# Reading a nanobody interface, one mutant at a time

The target is an RNA polymerase sigma factor 54 DNA-binding domain-containing protein from Actinomycetes.

Target sequence, possibly one domain of the protein: MTLPGAPGPTITAISEALTDDARAAFLDRLLGAMPAERLAAILRRHGFTVSASTIRTYRRSVRRAGGDALE

Starting nanobody, numbered sequentially along the chain: EVQLLESGGGEVQPGGSLRLSCAASGFTVSGTYMSWYRQAPGKQREWVSTITSAGIPAYAESVKGRFTISRDNAKNTLYLQMSSLRAEDTAVYYCAKGEYDDDDDEDSLNSHTYWGQGTLVTVKP

A model of the two together, with the target as the first chain:
């Protein structure tokens, strides 16, 4: 699976550890409007060590990769 | 009353193309993530592709570069454009609606709860 933007080792490791169904839900929340703090809390409950800052940094990298079309 | 109705399956030669459609009712296709799965006879159901509510696609490695997921919000329809088809793509293809529920168990990352009846794709040898 190829993630958009510039995923770091944490985001990559989470994506690789999830089952296909769980990965679909994760991607939707990761690339959508869910607050980074809430997604980080969900992922920590699933046993992953991840911060809201890591999520925000990844989201910024996705916007940069596709951002020539945005505003 | 969520309903998903797949269509567009059929027989095709290797290297051919098909476009599958999933007409949705009871919800807006852009309001959640949606996926395609497939199941060949005697095999477990296999994830093929997901489009997020934001419109960002993801693909299984076995189909990347050959299949394209998309949606038409005006027609409330999900699509799977399949090209360069191979014998191993022969399966019943299912459209699935993700569940995104702020009031219930948001901790669940496994939430495709509505499925279509499937459409058969046969790639002839």
């Amino acid at each position: 699976m190829t993630l958009p933007g510039a995923p770091g080792p944490t985001i990559t490791a989470i994506s690789e550890a999830l089952t296909d169904d769980a990965r679909a839900a994760f991607l939707d929340r990761l690339l959508g409007a869910m607050p980074a703090e809430r997604l980080a809390a969900i992922l920590r409950r699933h046993g992953f060590t991840v911060s809201a800052s890591t999520i925000r940094t990844y989201r910024r990298s996705v916007r940069r990769a596709g951002g020539d079309a945005l505003e | 009353e969520v309903q998903l109705l797949e269509s567009g399956g059929g027989e095709v030669q290797p290297g051919g193309s098909l476009r599958l459609s999933c007409a949705a009712s009871g919800f807006t296709v852009s309001g959640t993530y949606m996926s395609w799965y497939r199941q060949a006879p005697g095999k477990q159901r296999e994830w093929v592709s997901t489009i997020t509510s934001a419109g960002i696609p993801a693909y299984a490695e076995s189909v990347k570069g050959r299949f394209t997921i998309s949606r038409d919000n005006a027609k409330n329809t999900l699509y799977l454009q399949m090209s360069s088809l191979r014998a191993e793509d022969t399966a019943v293809y299912y459209c699935a609606k993700g569940e995104y529920d702020d009031d219930d168990d948001e901790d669940s990352l496994n939430s495709h709860t509505y499925w279509g009846q499937g459409t058969l794709v046969t790639v002839k040898p």

Every structure and outcome here comes from computational prediction, and none from experiment.

## CDR1 and its surroundings

What does Y33A do in the binder's CDR1? Predicted affinity decreases. Y33 lies against target A24, A25 and D28, and with alanine the binder has no reliable placement. A methyl group probably cannot cover the helix surface as the broad ring does. The starting design remains the current lead.

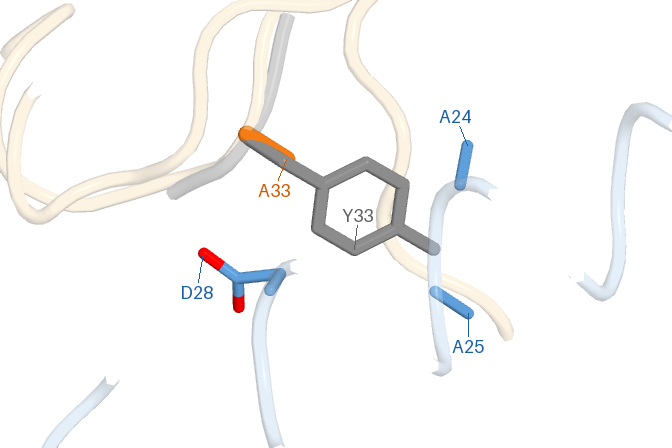
Y33A overlaid on the earlier pose, with the old side chain gray, the new one orange, and target A24, A25 and D28 blue. Only one of the repeated predictions is pictured each time, with dashes for its possible hydrogen bonds; the description keeps to bonds found in a majority of the models.

How does Y33H+S111V, which also alters CDR3, compare? It ranks worse and is dropped. Histidine offers a smaller, more polar ring to target A24, A25 and D28, while valine replaces a serine that grazes target A25. The mutant's pose is uncertain, and neither substitution can be blamed alone.

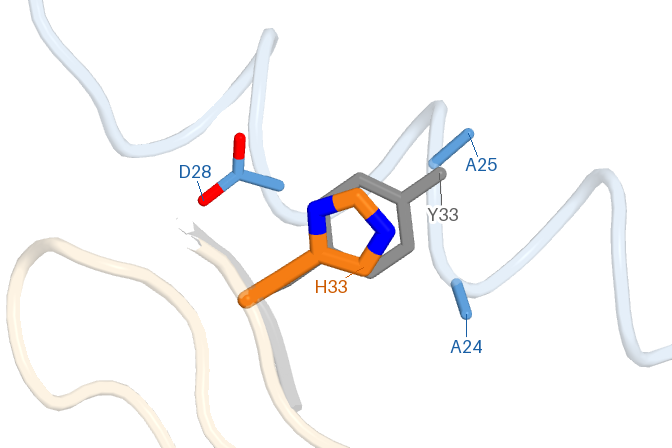
Y33H overlaid on the earlier pose, beside target A24, A25 and D28.

What about S35E in CDR1? This substitution is computed to be unfavorable and is not kept. Binder S35 only brushes target A24, so a longer, charged side chain may lack room there, although there is no dependable structure to confirm it.

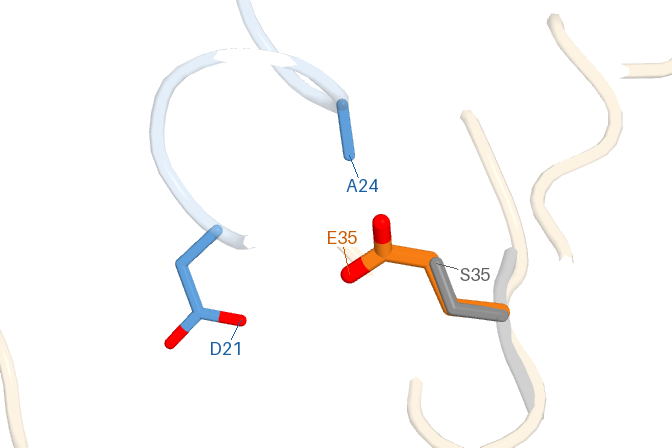
S35E overlaid on the earlier pose, near target D21 and A24.

## CDR3 and the neighboring loops

What follows from D107I in CDR3? Predicted binding is stronger, and this mutant becomes the current lead. The aspartate's salt bridge to target R45 gives way to isoleucine packing against target I42. Binder Y100 also gains contact with target A25, while binder L109 leaves A25 and picks up target L43. Nonpolar contact and a resettled loop may be worth more here than the charge pair.

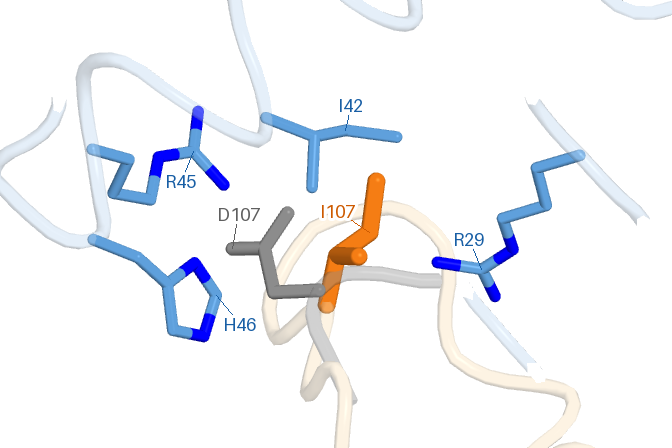
D107I with target R29, I42, R45 and H46.

How does P57Y+S108W, spanning CDR2 and CDR3, fare? The modelled interaction gets weaker, so the pair is set aside. Where serine skims target R29 and H46, tryptophan lies against A25, F26, R29, L39 and I42. Binder Y57 just reaches target P4, whereas proline has no steady partner. The binder shifts: its Y37 trades a hydrogen bond to target D21 for one to the D20 backbone, and its W47 and Y100 lose target D20 and A25, respectively. Extra local packing need not improve the whole interface.

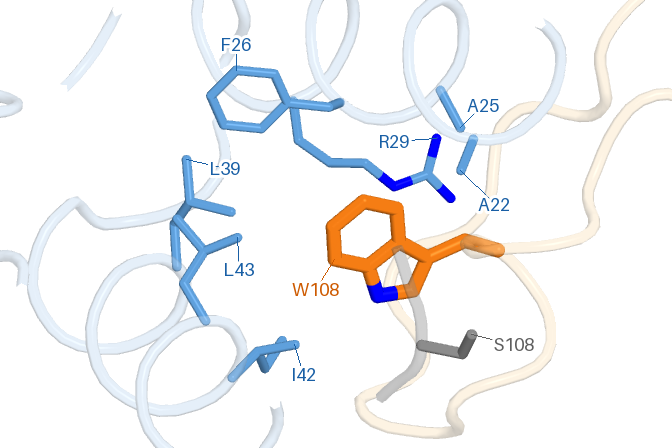
S108W with target A22, A25, F26, R29, L39, I42 and L43, the old binder overlaid on the new pose.

Where does E106Q+I107Y in CDR3 rank? About level with the current lead, which stays. Glutamine gives up binder E106's marginal contact with target R45, and tyrosine meets target I42 as isoleucine does. Position 107 appears to accept more than one bulky, uncharged shape.

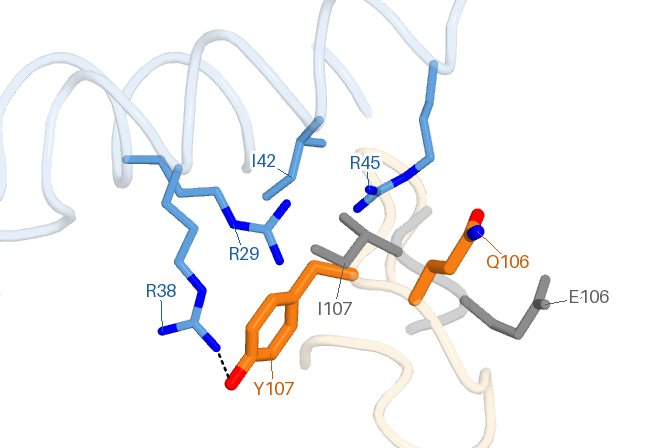
E106Q+I107Y with target R29, R38, I42 and R45.

## Across the binding loops

What does Y33A do now that the binder carries I107? Predicted binding is weaker again. Removing the ring from target A24, A25 and D28 leaves no convincing pose, suggesting that the altered CDR3 cannot make up for it. Tyrosine stays.

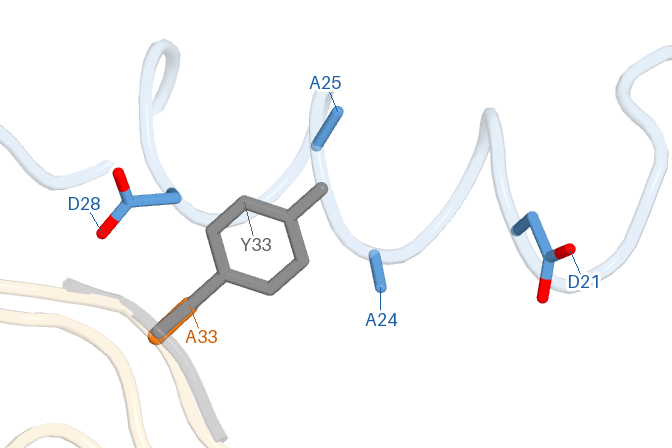
Y33A overlaid on the earlier pose, with target D21, A24, A25 and D28.

What is the effect of G55L+P57Y in CDR2? Predicted affinity decreases sharply, and the pair is discarded. Binder G55 hardly reaches target L70 and P57 has no lasting contact, so lost contacts do not explain the result or the mutant's uncertain placement. Glycine permits unusual backbone angles and proline restricts them, so replacing both may distort the loop.

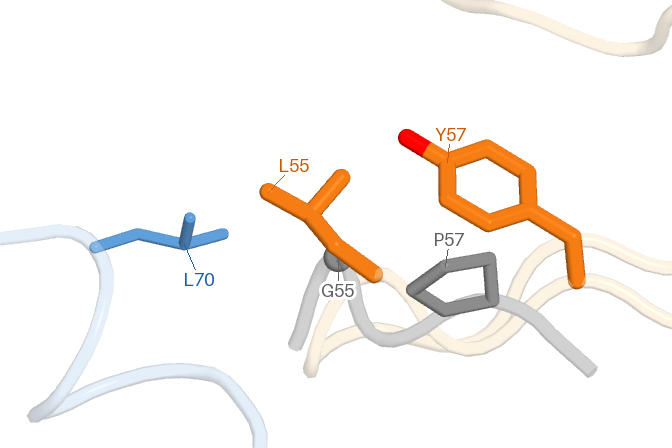
G55L+P57Y with target L70.

And N110S in CDR3? Predicted affinity is essentially unchanged, and the current lead stands. Asparagine only skirts target T19 and A22, and the shorter serine has no steady partner. Those light contacts seem to contribute little.

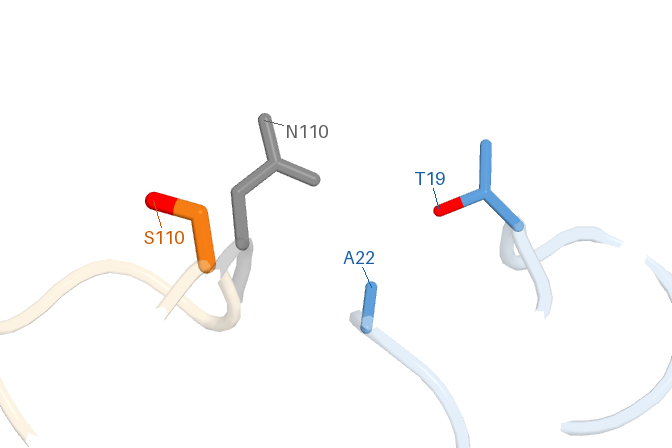
N110S with target T19 and A22.

What comes of T50Y+G55W in CDR2? The mutant ranks far worse and is dropped. Binder T50 and G55 make only glancing contact with target A24 and L70, respectively, and with large rings there the complex cannot be modelled with confidence. Crowding is plausible, as is a need for glycine at 55, which G55L+P57Y also removes.

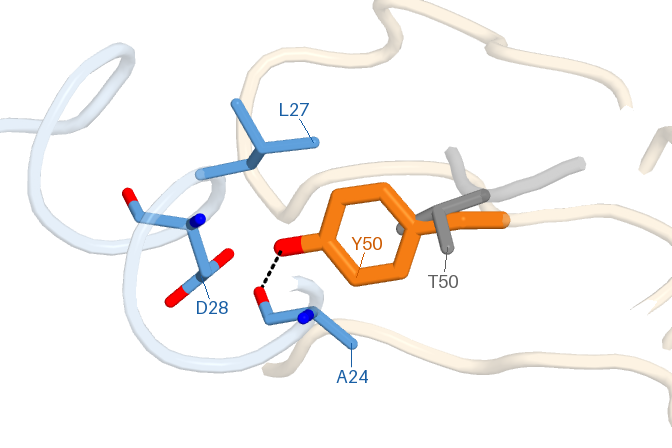
T50Y with target A24, L27 and D28.

How does the binder respond to Y33A+L109V, in CDR1 and CDR3? The modelled interaction gets much weaker, and neither substitution is kept. Besides losing the ring over target A24, A25 and D28, the mutant shortens a leucine nestled among target L18, I42, L43 and H46. No reliable pose emerges. Valine may fall short of that largely nonpolar patch, but Y33A is unfavorable alone, so valine's share is uncertain.

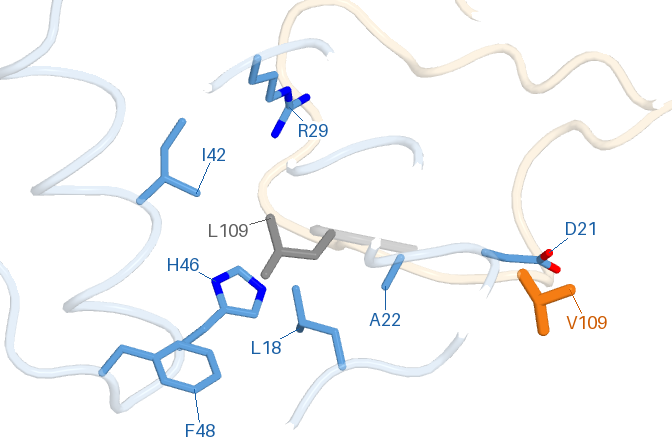
L109V overlaid on the earlier pose, with target L18, D21, A22, R29, I42, H46 and F48.

## The CDR2 flank and CDR3

What happens with A58V+G98L, in CDR2 and CDR3? Predicted affinity increases, making this the current lead. Alanine faintly contacts target T2 and L27, whereas valine rests on P4. Leucine covers target A24 and A25 from a position where glycine has no steady contact.

The pose also moves. Binder Y33 exchanges target A25 for L27, binder W47 exchanges target D20 for T2, binder L109 regains target A25, and binder Y37 loses its hydrogen bond to target D21. The added nonpolar bulk probably fills spare space, though the credit belongs to the pair.

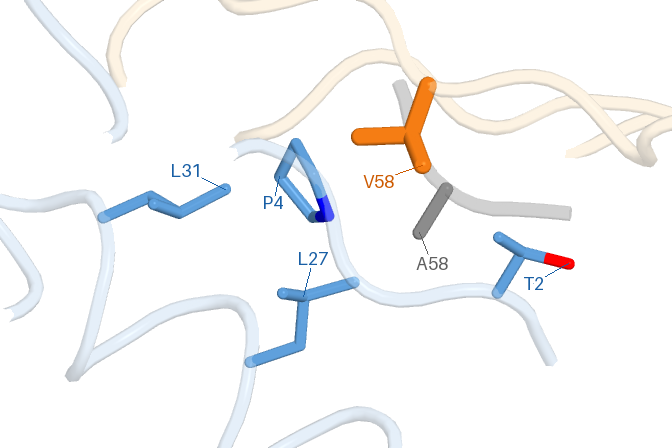
A58V with target T2, P4, L27 and L31.

How about Y59L+I107H, in the same loops? The pair is computed to be favorable and is carried forward as the current lead. Leucine loses tyrosine's slight contact with target T2. Binder I107 has no steady partner by this point, and histidine lightly meets target I42 and R45. These faint contacts explain little, but binder D105 gains a backbone hydrogen bond with target R29, which may reflect a better seated CDR3.

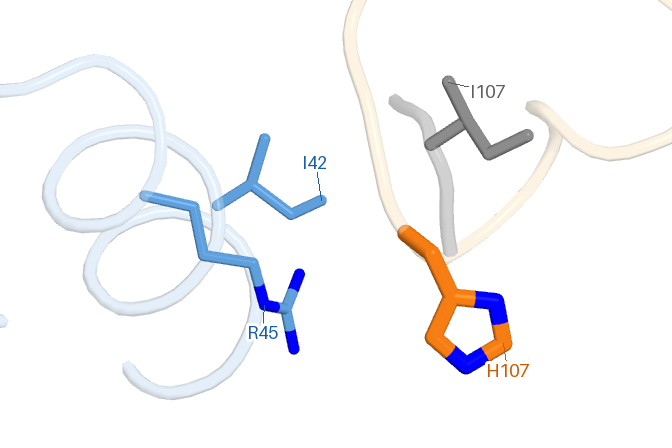
I107H with target I42 and R45.

## Along the target helix from D21 to R29

What does H112L do in CDR3? Predicted binding is much weaker, so histidine stays. It only grazes target D21, which hardly accounts for so large an effect, and the leucine mutant has no trustworthy pose. Histidine may support the loop's shape or suit the acidic neighbor better.

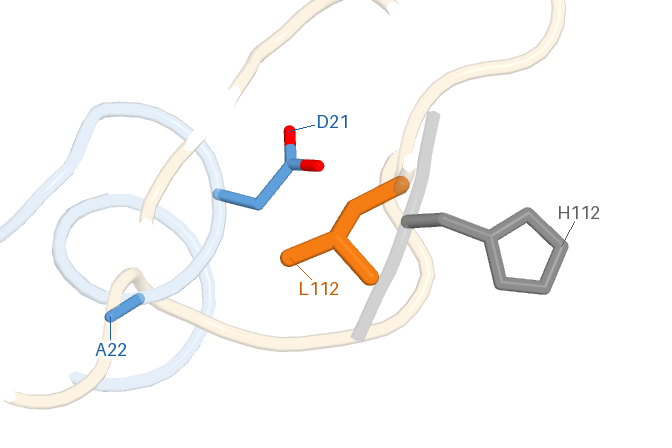
H112L overlaid on the earlier pose, with target D21 and A22.

How does Y33F+V58L, in CDR1 and CDR2, compare? It ranks about the same, leaving the current lead in place. Phenylalanine keeps target A24 and D28 and swaps L27 for M1. Leucine keeps target P4 and adds L27 and L31, while binder T52 loses L31. The ring at 33 seems to matter more than its hydroxyl, although the substitutions could offset each other.

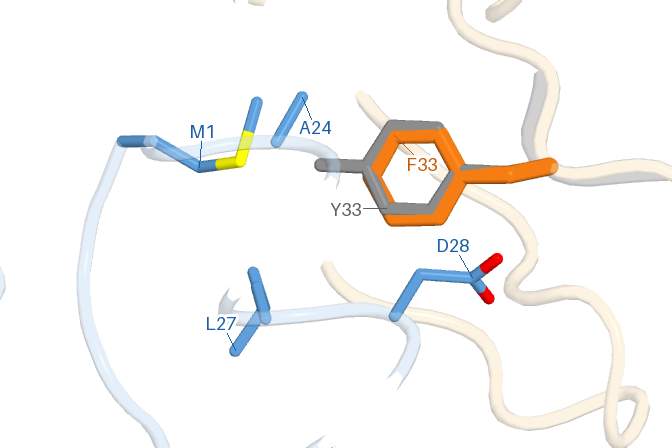
Y33F with target M1, A24, L27 and D28.

What results from S53Y+T113N, in CDR2 and CDR3? The pair is computed to be strongly unfavorable and is not retained. Binder S53 makes backbone and side-chain hydrogen bonds with target D28, and binder T113 hydrogen-bonds to target D21. The mutant cannot be placed reliably. Short hydroxyl side chains probably meet these carboxylates with a geometry that one or both replacements miss.

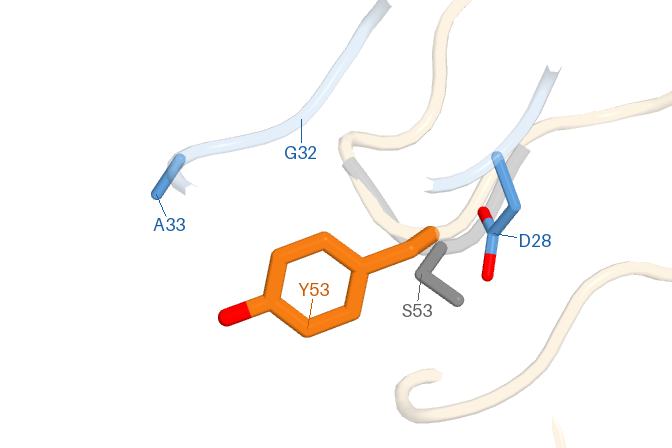
S53Y overlaid on the earlier pose, with target D28, G32 and A33.

Where does Y100E+H107M in CDR3 land? It ranks far worse, with no clear pose, and is dropped. Binder Y100 lies across target A25, D28 and R29 and hydrogen-bonds to D28, while binder H107 merely brushes target I42 and R45. Losing the ring and putting negative charge beside D28 is the likelier cause, but methionine's effect is not isolated.

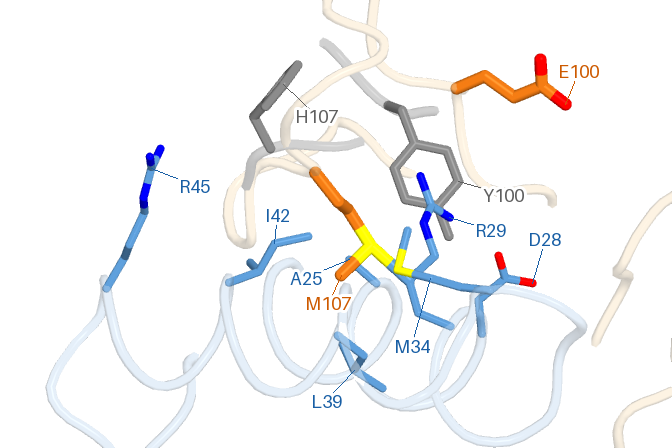
Y100E+H107M with target A25, D28, R29, M34, L39, I42 and R45.

## The whole interface

The best design overall carries A58V+Y59L+G98L+D107H. It ranks far better than the start, and its interface is predicted with moderate confidence.

Its sequence is: EVQLLESGGGEVQPGGSLRLSCAASGFTVSGTYMSWYRQAPGKQREWVSTITSAGIPVLAESVKGRFTISRDNAKNTLYLQMSSLRAEDTAVYYCAKLEYDDDDDEHSLNSHTYWGQGTLVTVKP

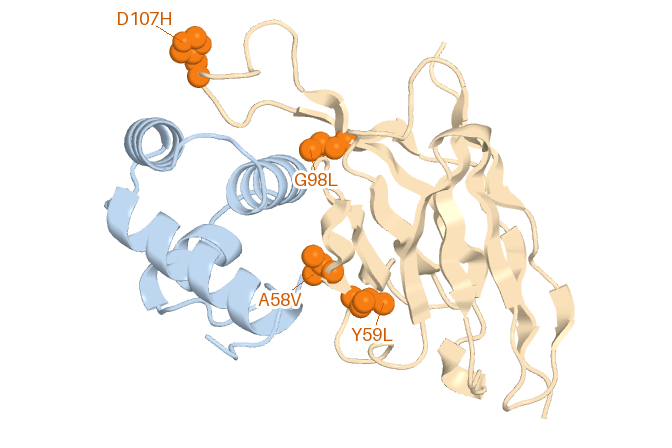
The whole complex, with the target pale blue, the binder pale orange and side chains that differ from the start as orange spheres.

The predictions favor a binder that covers the target helix around A24, A25 and D28 with aromatic rings at 33 and 100, and that offers short hydroxyl side chains to its acids: S53 to target D28 and T113 to target D21. They also favor the nonpolar pair V58 and L98, against target P4 and the helix alanines, and retain binder L109 in the patch around target L18, F26 and I42. Binder position 107 tolerates several uncharged side chains, with histidine accompanying L59 in the best design. Much of this rests on paired substitutions, so individual roles remain inferences.

The predictions argue against removing the binder's ring at 33, placing glutamate at 35 or replacing H112 with leucine. Paired mutants also counsel against glutamate at 100, a shorter side chain at 109, and bulky residues at 50, 53, 55, 57 or 108.